# Mutating a minibinder against RNA 2',3'-cyclic phosphodiesterase

The starting design was a 67-residue minibinder, two helices joined by a long loop, set against an RNA 2',3'-cyclic phosphodiesterase from Gammaproteobacteria. Nobody measured binding; every structure and outcome here came from a structure prediction model.

Target sequence: MPDRSLRLFFALPCPPPLAERIGRWRDDQPLPGRQVATANLHLTLAFLGQVPSARLEALLDMAAAIEAAPFDLCLDRLLRWRNGILLLAPSQPPGALLRLRRALRSGLAELELPVETRPFSAHLTLARDAAPLEDIPPPPTFVWQVDHFSLFCSQNDAAGVRYRTLGRWALCGEDSNERFAP

Starting binder: SESEILRQEVIISKVLIEYAERNPGAPSEVDFDGPLEGKNEAELRAYVERKIREYERAQRRERRRRQ

Predicted starting complex, target first:
């Protein structure tokens, strides 16, 4: 009997206090689109799509072996992409974020899973199916102290999309490239 | 090297965001397929902006064919 597939992605879950602040800011102005639930706010590191459940243990083992440093992430730009995604993005993406993303890509490649070849565009999706905005207001700077990443399983039901955490890993490594002193 | 690849990825990420700020509805799905070694920041910016415009022109041609 073939194993069922799981819809998986690696992400940084938005901490609840920050997610609440973002949600309040978002609700205080007329932003278009179908909002992502505040509890679901996150920054995707790698979307895996449908993955056989038999591969889950290997994914968890791979993620547990990643050594990556914690970092601060400043979400300071509000953007809308052509595909209708309304999002927050960092104008100054941290090098440690990009190192974490690359470590995940390398591990996925070793597991012979598909890896995204396009440049990583770090963002937190606020809404989908957003109509174009004539005047995009500047957001506050949202500071996110990132100290872990997670593997999520995405499920849809009558109440909407739900994310179930399958694994969570602390960021406690040392950034080997951060020795750029002025 | 790995340091150089990360530097280029940071610059590319910054340029994509800056482009999207100036150009509402900027694409999220642009493929960069060439070697970028040896490019300074200005050269990387020019490269990225050119690739985005090439993608946008191709998308306009595709839409016209469907009309």
């Amino acid at each position: 009997m073939p194993d069922r597939s799981l819809r998986l992605f690696f992400a940084l879950p938005c901490p609840p206090p920050l997610a609440e602040r973002i949600g309040r800011w978002r609700d205080d102005q007329p932003l278009p689109g179908r909002q992502v639930a505040t509890a679901n706010l996150h920054l995707t590191l790698a979307f895996l799509g449908q993955v056989p459940s038999a591969r889950l243990e290997a994914l968890l083992d791979m993620a547990a072996a990643i050594e990556a440093a914690p970092f601060d992430l400043c979400l300071d730009r509000l953007l809308r992409w052509r595909n209708g995604i309304l999002l927050l993005a960092p104008s100054q993406p941290p090098g440690a974020l990009l190192r974490l993303r690359r470590a995940l890509r390398s591990g996925l490649a070793e597991l012979e899973l598909p890896v995204e070849t396009r440049p990583f565009s770090a963002h937190l999706t606020l809404a989908r199916d957003a109509a174009p905005l004539e005047d995009i207001p500047p957001p506050p700077t949202f500071v996110w102290q990132v100290d872990h990443f997670s593997l999520f399983c995405s499920q849809n039901d009558a109440a909407g999309v739900r994310y179930r955490t399958l694994g969570r890993w602390a960021l406690c490594g040392e950034d080997s490239n951060e020795r750029f002193a002025p | 090297s790995e340091s150089e690849i990360l530097r280029q990825e940071v610059i590319i990420s910054k340029v994509l965001i800056e482009y999207a700020e100036r150009n509402p509805g900027a694409p999220s799905e642009v493929d960069f397929d060439g070697p970028l070694e040896g490019k300074n920041e200005a050269e990387l910016r020019a490269y990225v902006e050119r690739k985005i415009r090439e993608y946008e022109r191709a998308q306009r041609r595709e839409r016209r064919r469907r009309q």

On the binder's first helix, Leu6 and Val10 met target Leu98, Ile17 and Ala20 met target Leu79, and Glu9 and Glu21 formed salt bridges with target Arg102 and Arg77, respectively. The binder's loop made backbone hydrogen bonds to target Arg80 and Arg82 and also touched target Trp81, Arg118 and Pro119. Its second helix reached only target Arg82.

Each design was built on the current lead, initially this one. Residues below belong to the binder unless marked as the target's.

## 1. E9H+E56D

Glu9 paired with target Arg102, and Glu56 with target Arg82. Predicted binding was reduced, and the model could not place the binder reliably. Histidine probably gave up a salt bridge, though the two mutations were not separated.

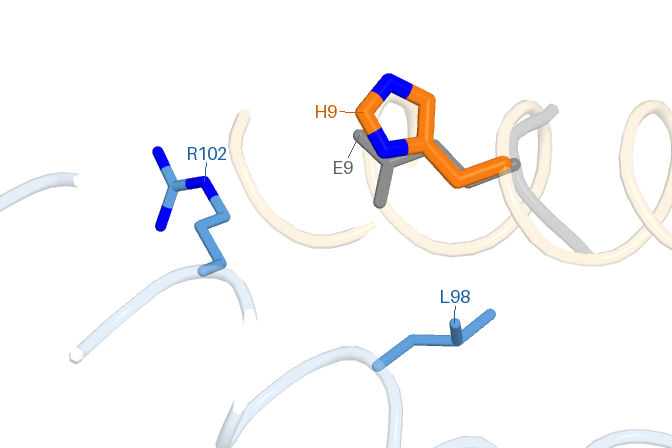
E9H beside target Leu98 and Arg102, with the old side chain gray, the new one orange and target residues blue. Only one of the repeated predictions is pictured each time, with dashes for its possible hydrogen bonds; only those that persist from model to model count as bonds in the text.

## 2. S13D

Ser13 rested against target Pro93. The aspartate variant scored below the current lead. Its placement was uncertain, but a charge may have been costly to bury beside a nonpolar proline ring.

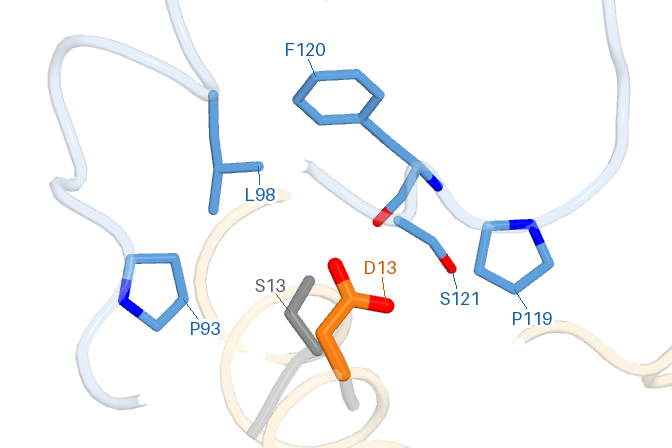
S13D laid onto the earlier pose, near target Pro93, Leu98 and Phe120.

## 3. P27L+F32H

Pro27 touched target Arg82, while Phe32 lay against target Pro119. This pair made a poorer predicted binder, with no dependable arrangement. Removing proline may have loosened the loop, or histidine may have been too polar a partner for the target's proline.

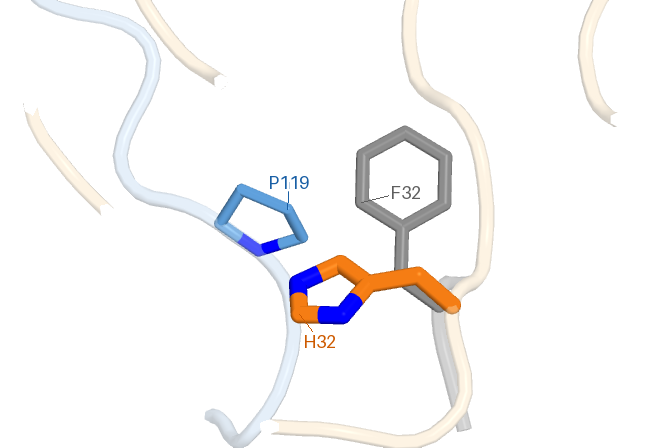
F32H next to target Pro119.

## 4. Q59D

Gln59, on the second helix, only grazed target Arg82. Predicted binding improved, and this design became the current lead. Asp59 formed a salt bridge with that arginine, while Ile17 lost contact with target Leu79. The likely benefit was a second carboxylate, alongside Glu56, to balance the arginine's charge.

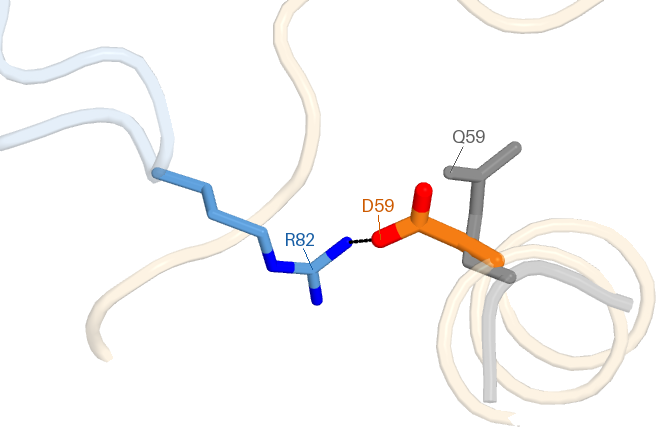
Q59D next to target Arg82.

## 5. S28I

In the current lead's loop, Ser28 touched target Trp81 and hydrogen-bonded to target Asn83. By the model, the isoleucine variant was far less likely to bind. No clear binding mode emerged; a bulky side chain without a hydroxyl plausibly suited this polar spot badly.

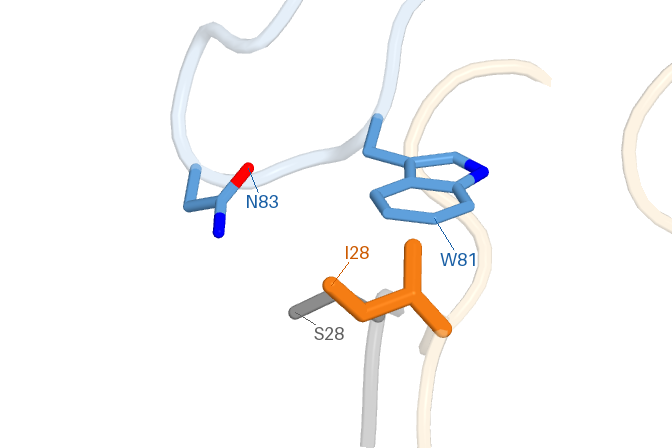
S28I with target Trp81 and Asn83.

## 6. S13A+P27Y

Ser13 contacted target Pro93, and Pro27 now just brushed target Trp81 and Arg82. The mutations were expected to hurt badly, and left the complex poorly defined. Both designs replacing Pro27 had lost ground, which hinted that its ring shaped the loop, but each carried another mutation.

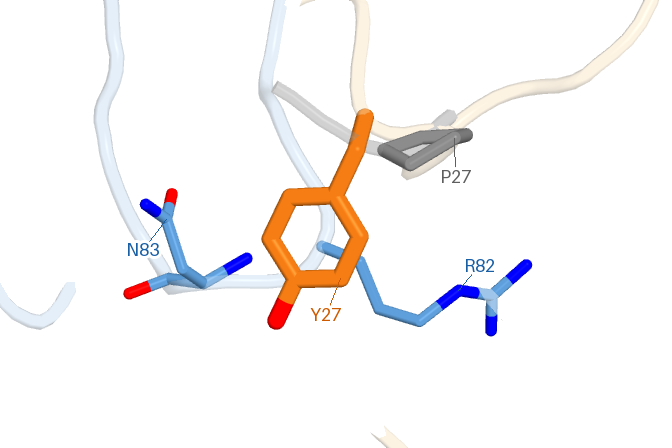
P27Y with target Arg82 and Asn83.

## 7. K14E+E56D

Lys14 leaned on target Pro93, and Glu56 was salt-bridged to target Arg82. This design scored far above the current lead and replaced it, carrying Q59D along.

Glu14 and Asp56 kept those same contacts. Ile17 regained target Leu79 and left target Pro90, Leu6 left target Arg102, and Arg60 came against target Arg82 despite their like charges. Swapping lysine for glutamate may have suited the arginine-rich site, and the shorter aspartate may have made a better-placed bridge. Neither could be credited alone, and E56D had also been part of the loss in design 1.

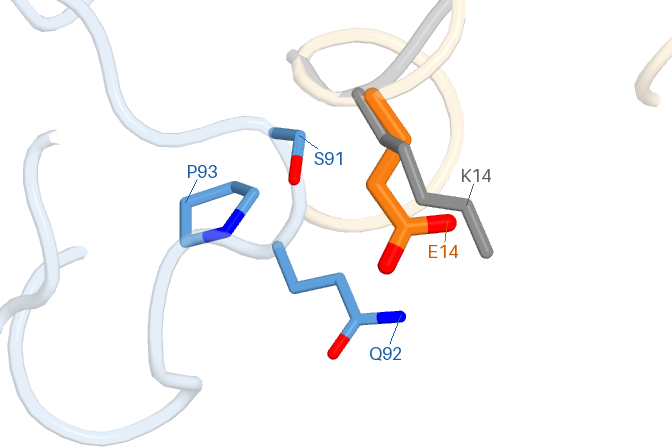
K14E near target Ser91, Gln92 and Pro93.

## 8. A26R

Ala26 shared a backbone-to-backbone hydrogen bond with target Arg82. With arginine here, predicted binding was sharply reduced. The model gave no trustworthy placement, but a long, positive side chain could have crowded or repelled the target's arginine.

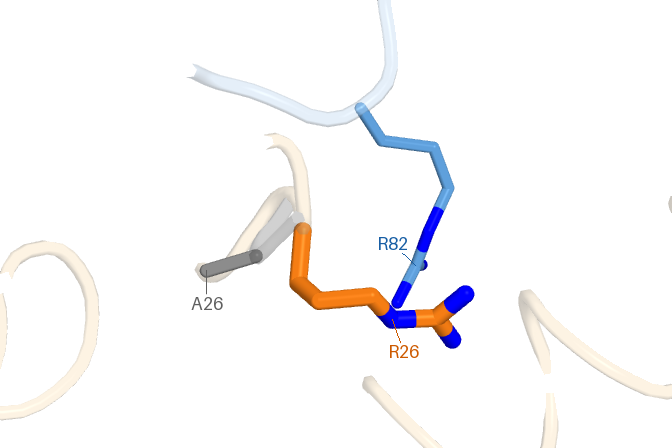
A26R laid onto the earlier pose, beside target Arg82.

## 9. E29V+D56E

Glu29 lay along target Arg118 in a salt bridge, and Asp56 paired with target Arg82. The result was a much poorer predicted binder whose contacts could not be read reliably. Valine's lack of charge was one plausible cause, and the return to glutamate at position 56 another.

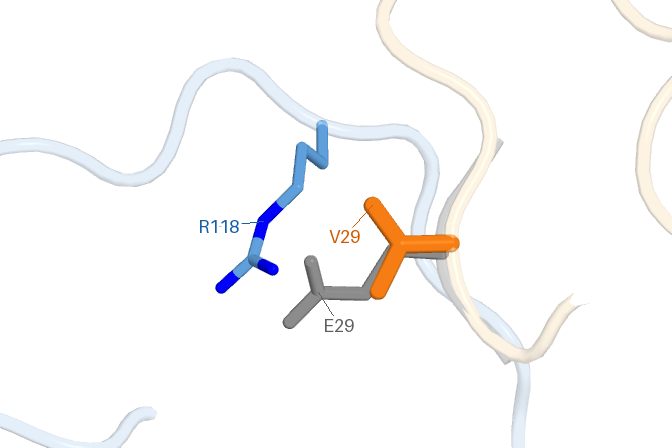
E29V next to target Arg118.

## 10. E29T+R60E

Glu29, the partner of target Arg118, changed together with Arg60, which touched target Arg82. The design scored far below the current lead.

Thr29 still touched target Arg118 and hydrogen-bonded to the backbone of target Pro119, but the salt bridge was gone. Glu60 found no lasting partner on the target. Ser28 gained a backbone hydrogen bond to target Ser121, and first-helix contacts shifted, with Ser13 replacing Glu14 at target Pro93. The new hydrogen bonds may not have repaid the lost charge pair, although removing Arg60 could also have mattered.

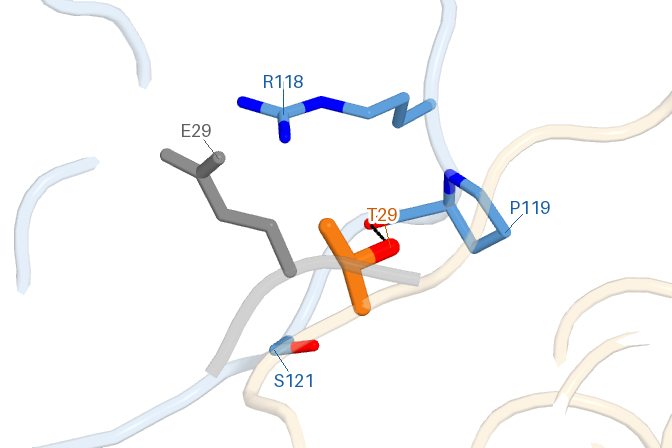
E29T with target Arg118, Pro119 and Ser121.

## 11. E9K

Glu9 touched target Leu98 and bridged to target Arg102. Reversing its charge made binding far less likely, by the model, and no settled complex emerged. Attraction had presumably become repulsion, consistent with the loss in design 1, which also removed this acid.

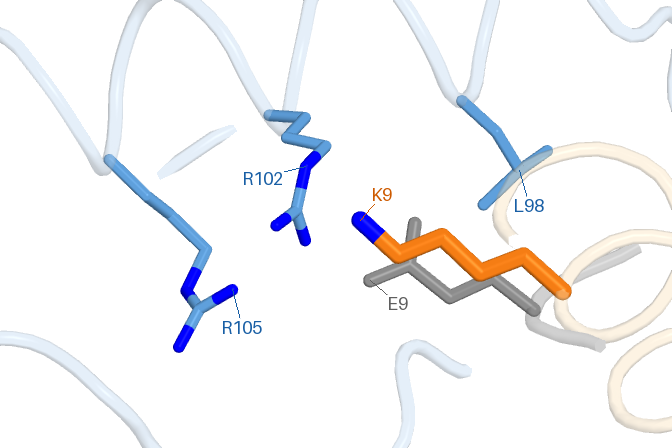
E9K laid onto the earlier pose, near target Leu98, Arg102 and Arg105.

## 12. D59P

Asp59 held the salt bridge to target Arg82 gained in design 4. Proline was expected to hurt severely. The binder's position was uncertain, but proline has neither a charge nor a backbone NH, so it probably cost the bridge and disturbed the helix.

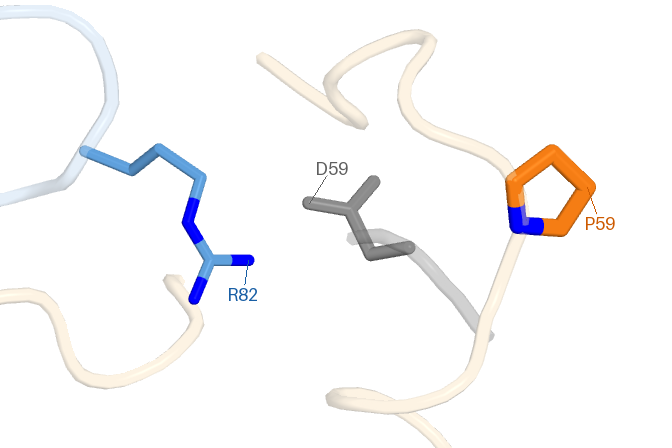
D59P laid onto the earlier pose, beside target Arg82.

## 13. A26R+D59Q

Both old residues engaged target Arg82, Ala26 through its backbone and Asp59 through its charge. Predicted binding was greatly reduced, without a reliable structure. Each mutation already had evidence against it: A26R alone had lost heavily, and glutamine at position 59 had scored below aspartate.

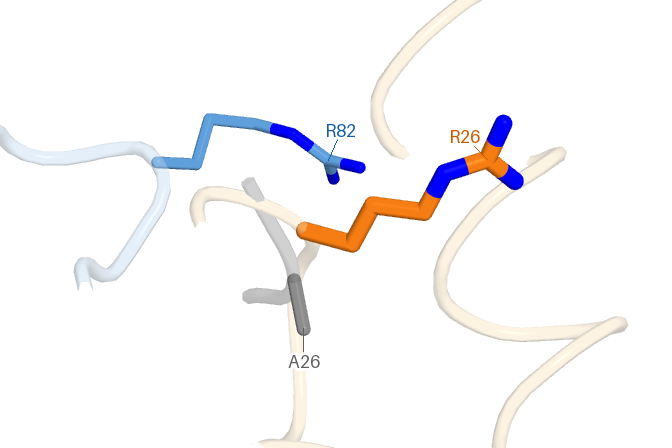
A26R from this double mutant, laid onto the earlier pose beside target Arg82.

## 14. E21R+F32Q

Glu21 bridged to target Arg77 and touched target Leu79, while Phe32 covered target Pro119. This variant was a far poorer predicted binder, and the model did not settle on where it sat. Repulsion between arginines, loss of the aromatic contact, or both could have been responsible.

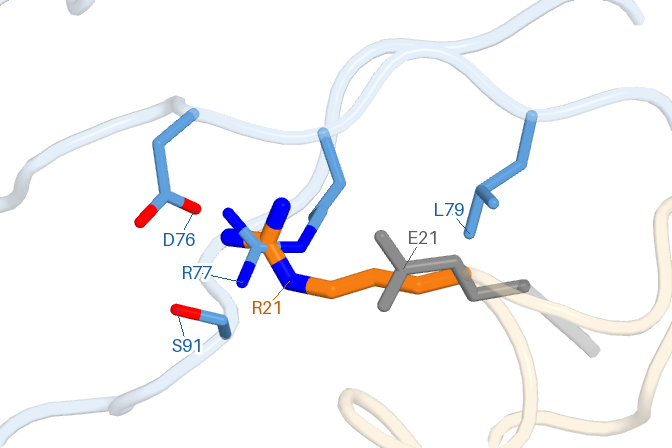
E21R laid onto the earlier pose, near target Asp76, Arg77 and Leu79.

## 15. L6I+D56E

Leu6 sat against target Leu98 and Arg99, and Asp56 bridged to target Arg82. Although both mutations were conservative, the design scored far below the current lead.

Ile6 kept leucine's partners and added target Gly95 and Arg102, but Glu56 hardly reached target Arg82. Glu14 also lost target Pro93, and Ile17 lost target Ala89. The missing bridge was a reasonable suspect, yet glutamate had made it in earlier leads, so the beta-branched isoleucine may have contributed by shifting the binder.

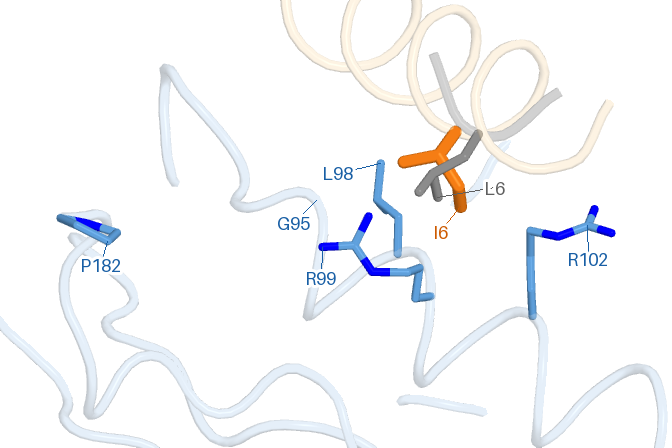
L6I among target Gly95, Leu98, Arg99 and Arg102.

## 16. D31E

Asp31, in the loop, touched target Arg118. Predicted binding was essentially unchanged, and the mutation was not kept. Glu31 made the same contact, suggesting that there was room for either acid.

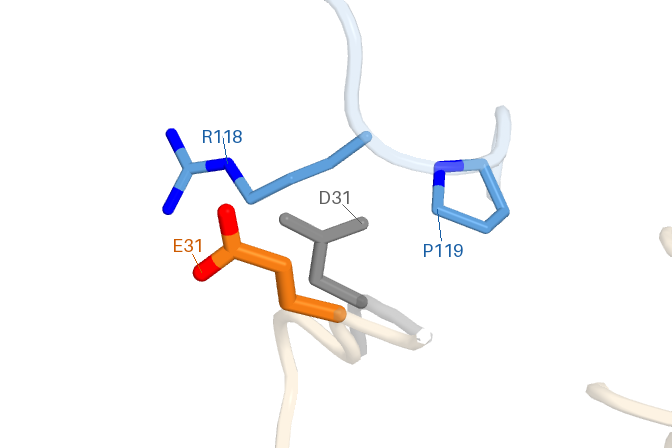
D31E near target Arg118 and Pro119.

## 17. I17V+F32H

Ile17 nestled among target Arg77, Leu79 and Ala89, and Phe32 met target Pro119. The model found this design much less likely to bind and gave it no firm position. Valine may have underfilled its site, or histidine weakened the ring contact. Every design replacing Phe32 lost ground, though none changed it alone.

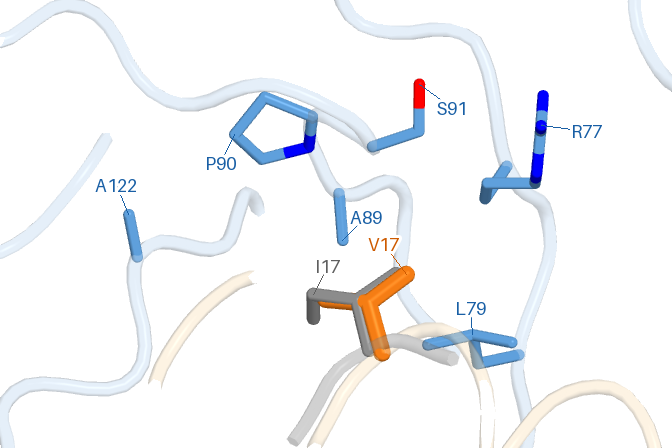
I17V among target Arg77, Leu79 and Ala89.

## What the predictions favor

The best design overall was design 7, carrying K14E+E56D+Q59D, a far better predicted binder than the start, with a confidently modelled interface.

Final binder: SESEILRQEVIISEVLIEYAERNPGAPSEVDFDGPLEGKNEAELRAYVERKIREYDRADRRERRRRQ

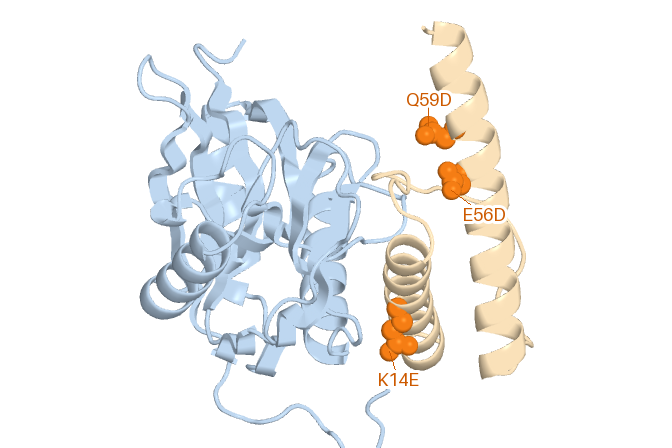
The final complex, with the target pale blue, the binder pale orange and side chains that differ from the start as orange spheres.

The predictions favor acids facing this target's arginines: Glu9 for target Arg102, Glu21 for target Arg77, Glu29 for target Arg118, and Asp56 and Asp59 for target Arg82. Single mutations supported positions 9 and 59; the others, like Glu14, were tested only in pairs. Position 31 accepted either acid.

Between those charges, the modelled interface uses nonpolar side chains: Leu6 and Val10 on target Leu98, Ile17 and Ala20 on target Leu79, and Ile12 and Phe32 on target Pro119. In the loop, the predictions favor a small Ala26, a small, hydrogen-bonding Ser28 and, more tentatively, Pro27. They argue against positive charge at position 9 or 26, aspartate at 13, a bulky hydrophobic residue at 28 and proline at 59.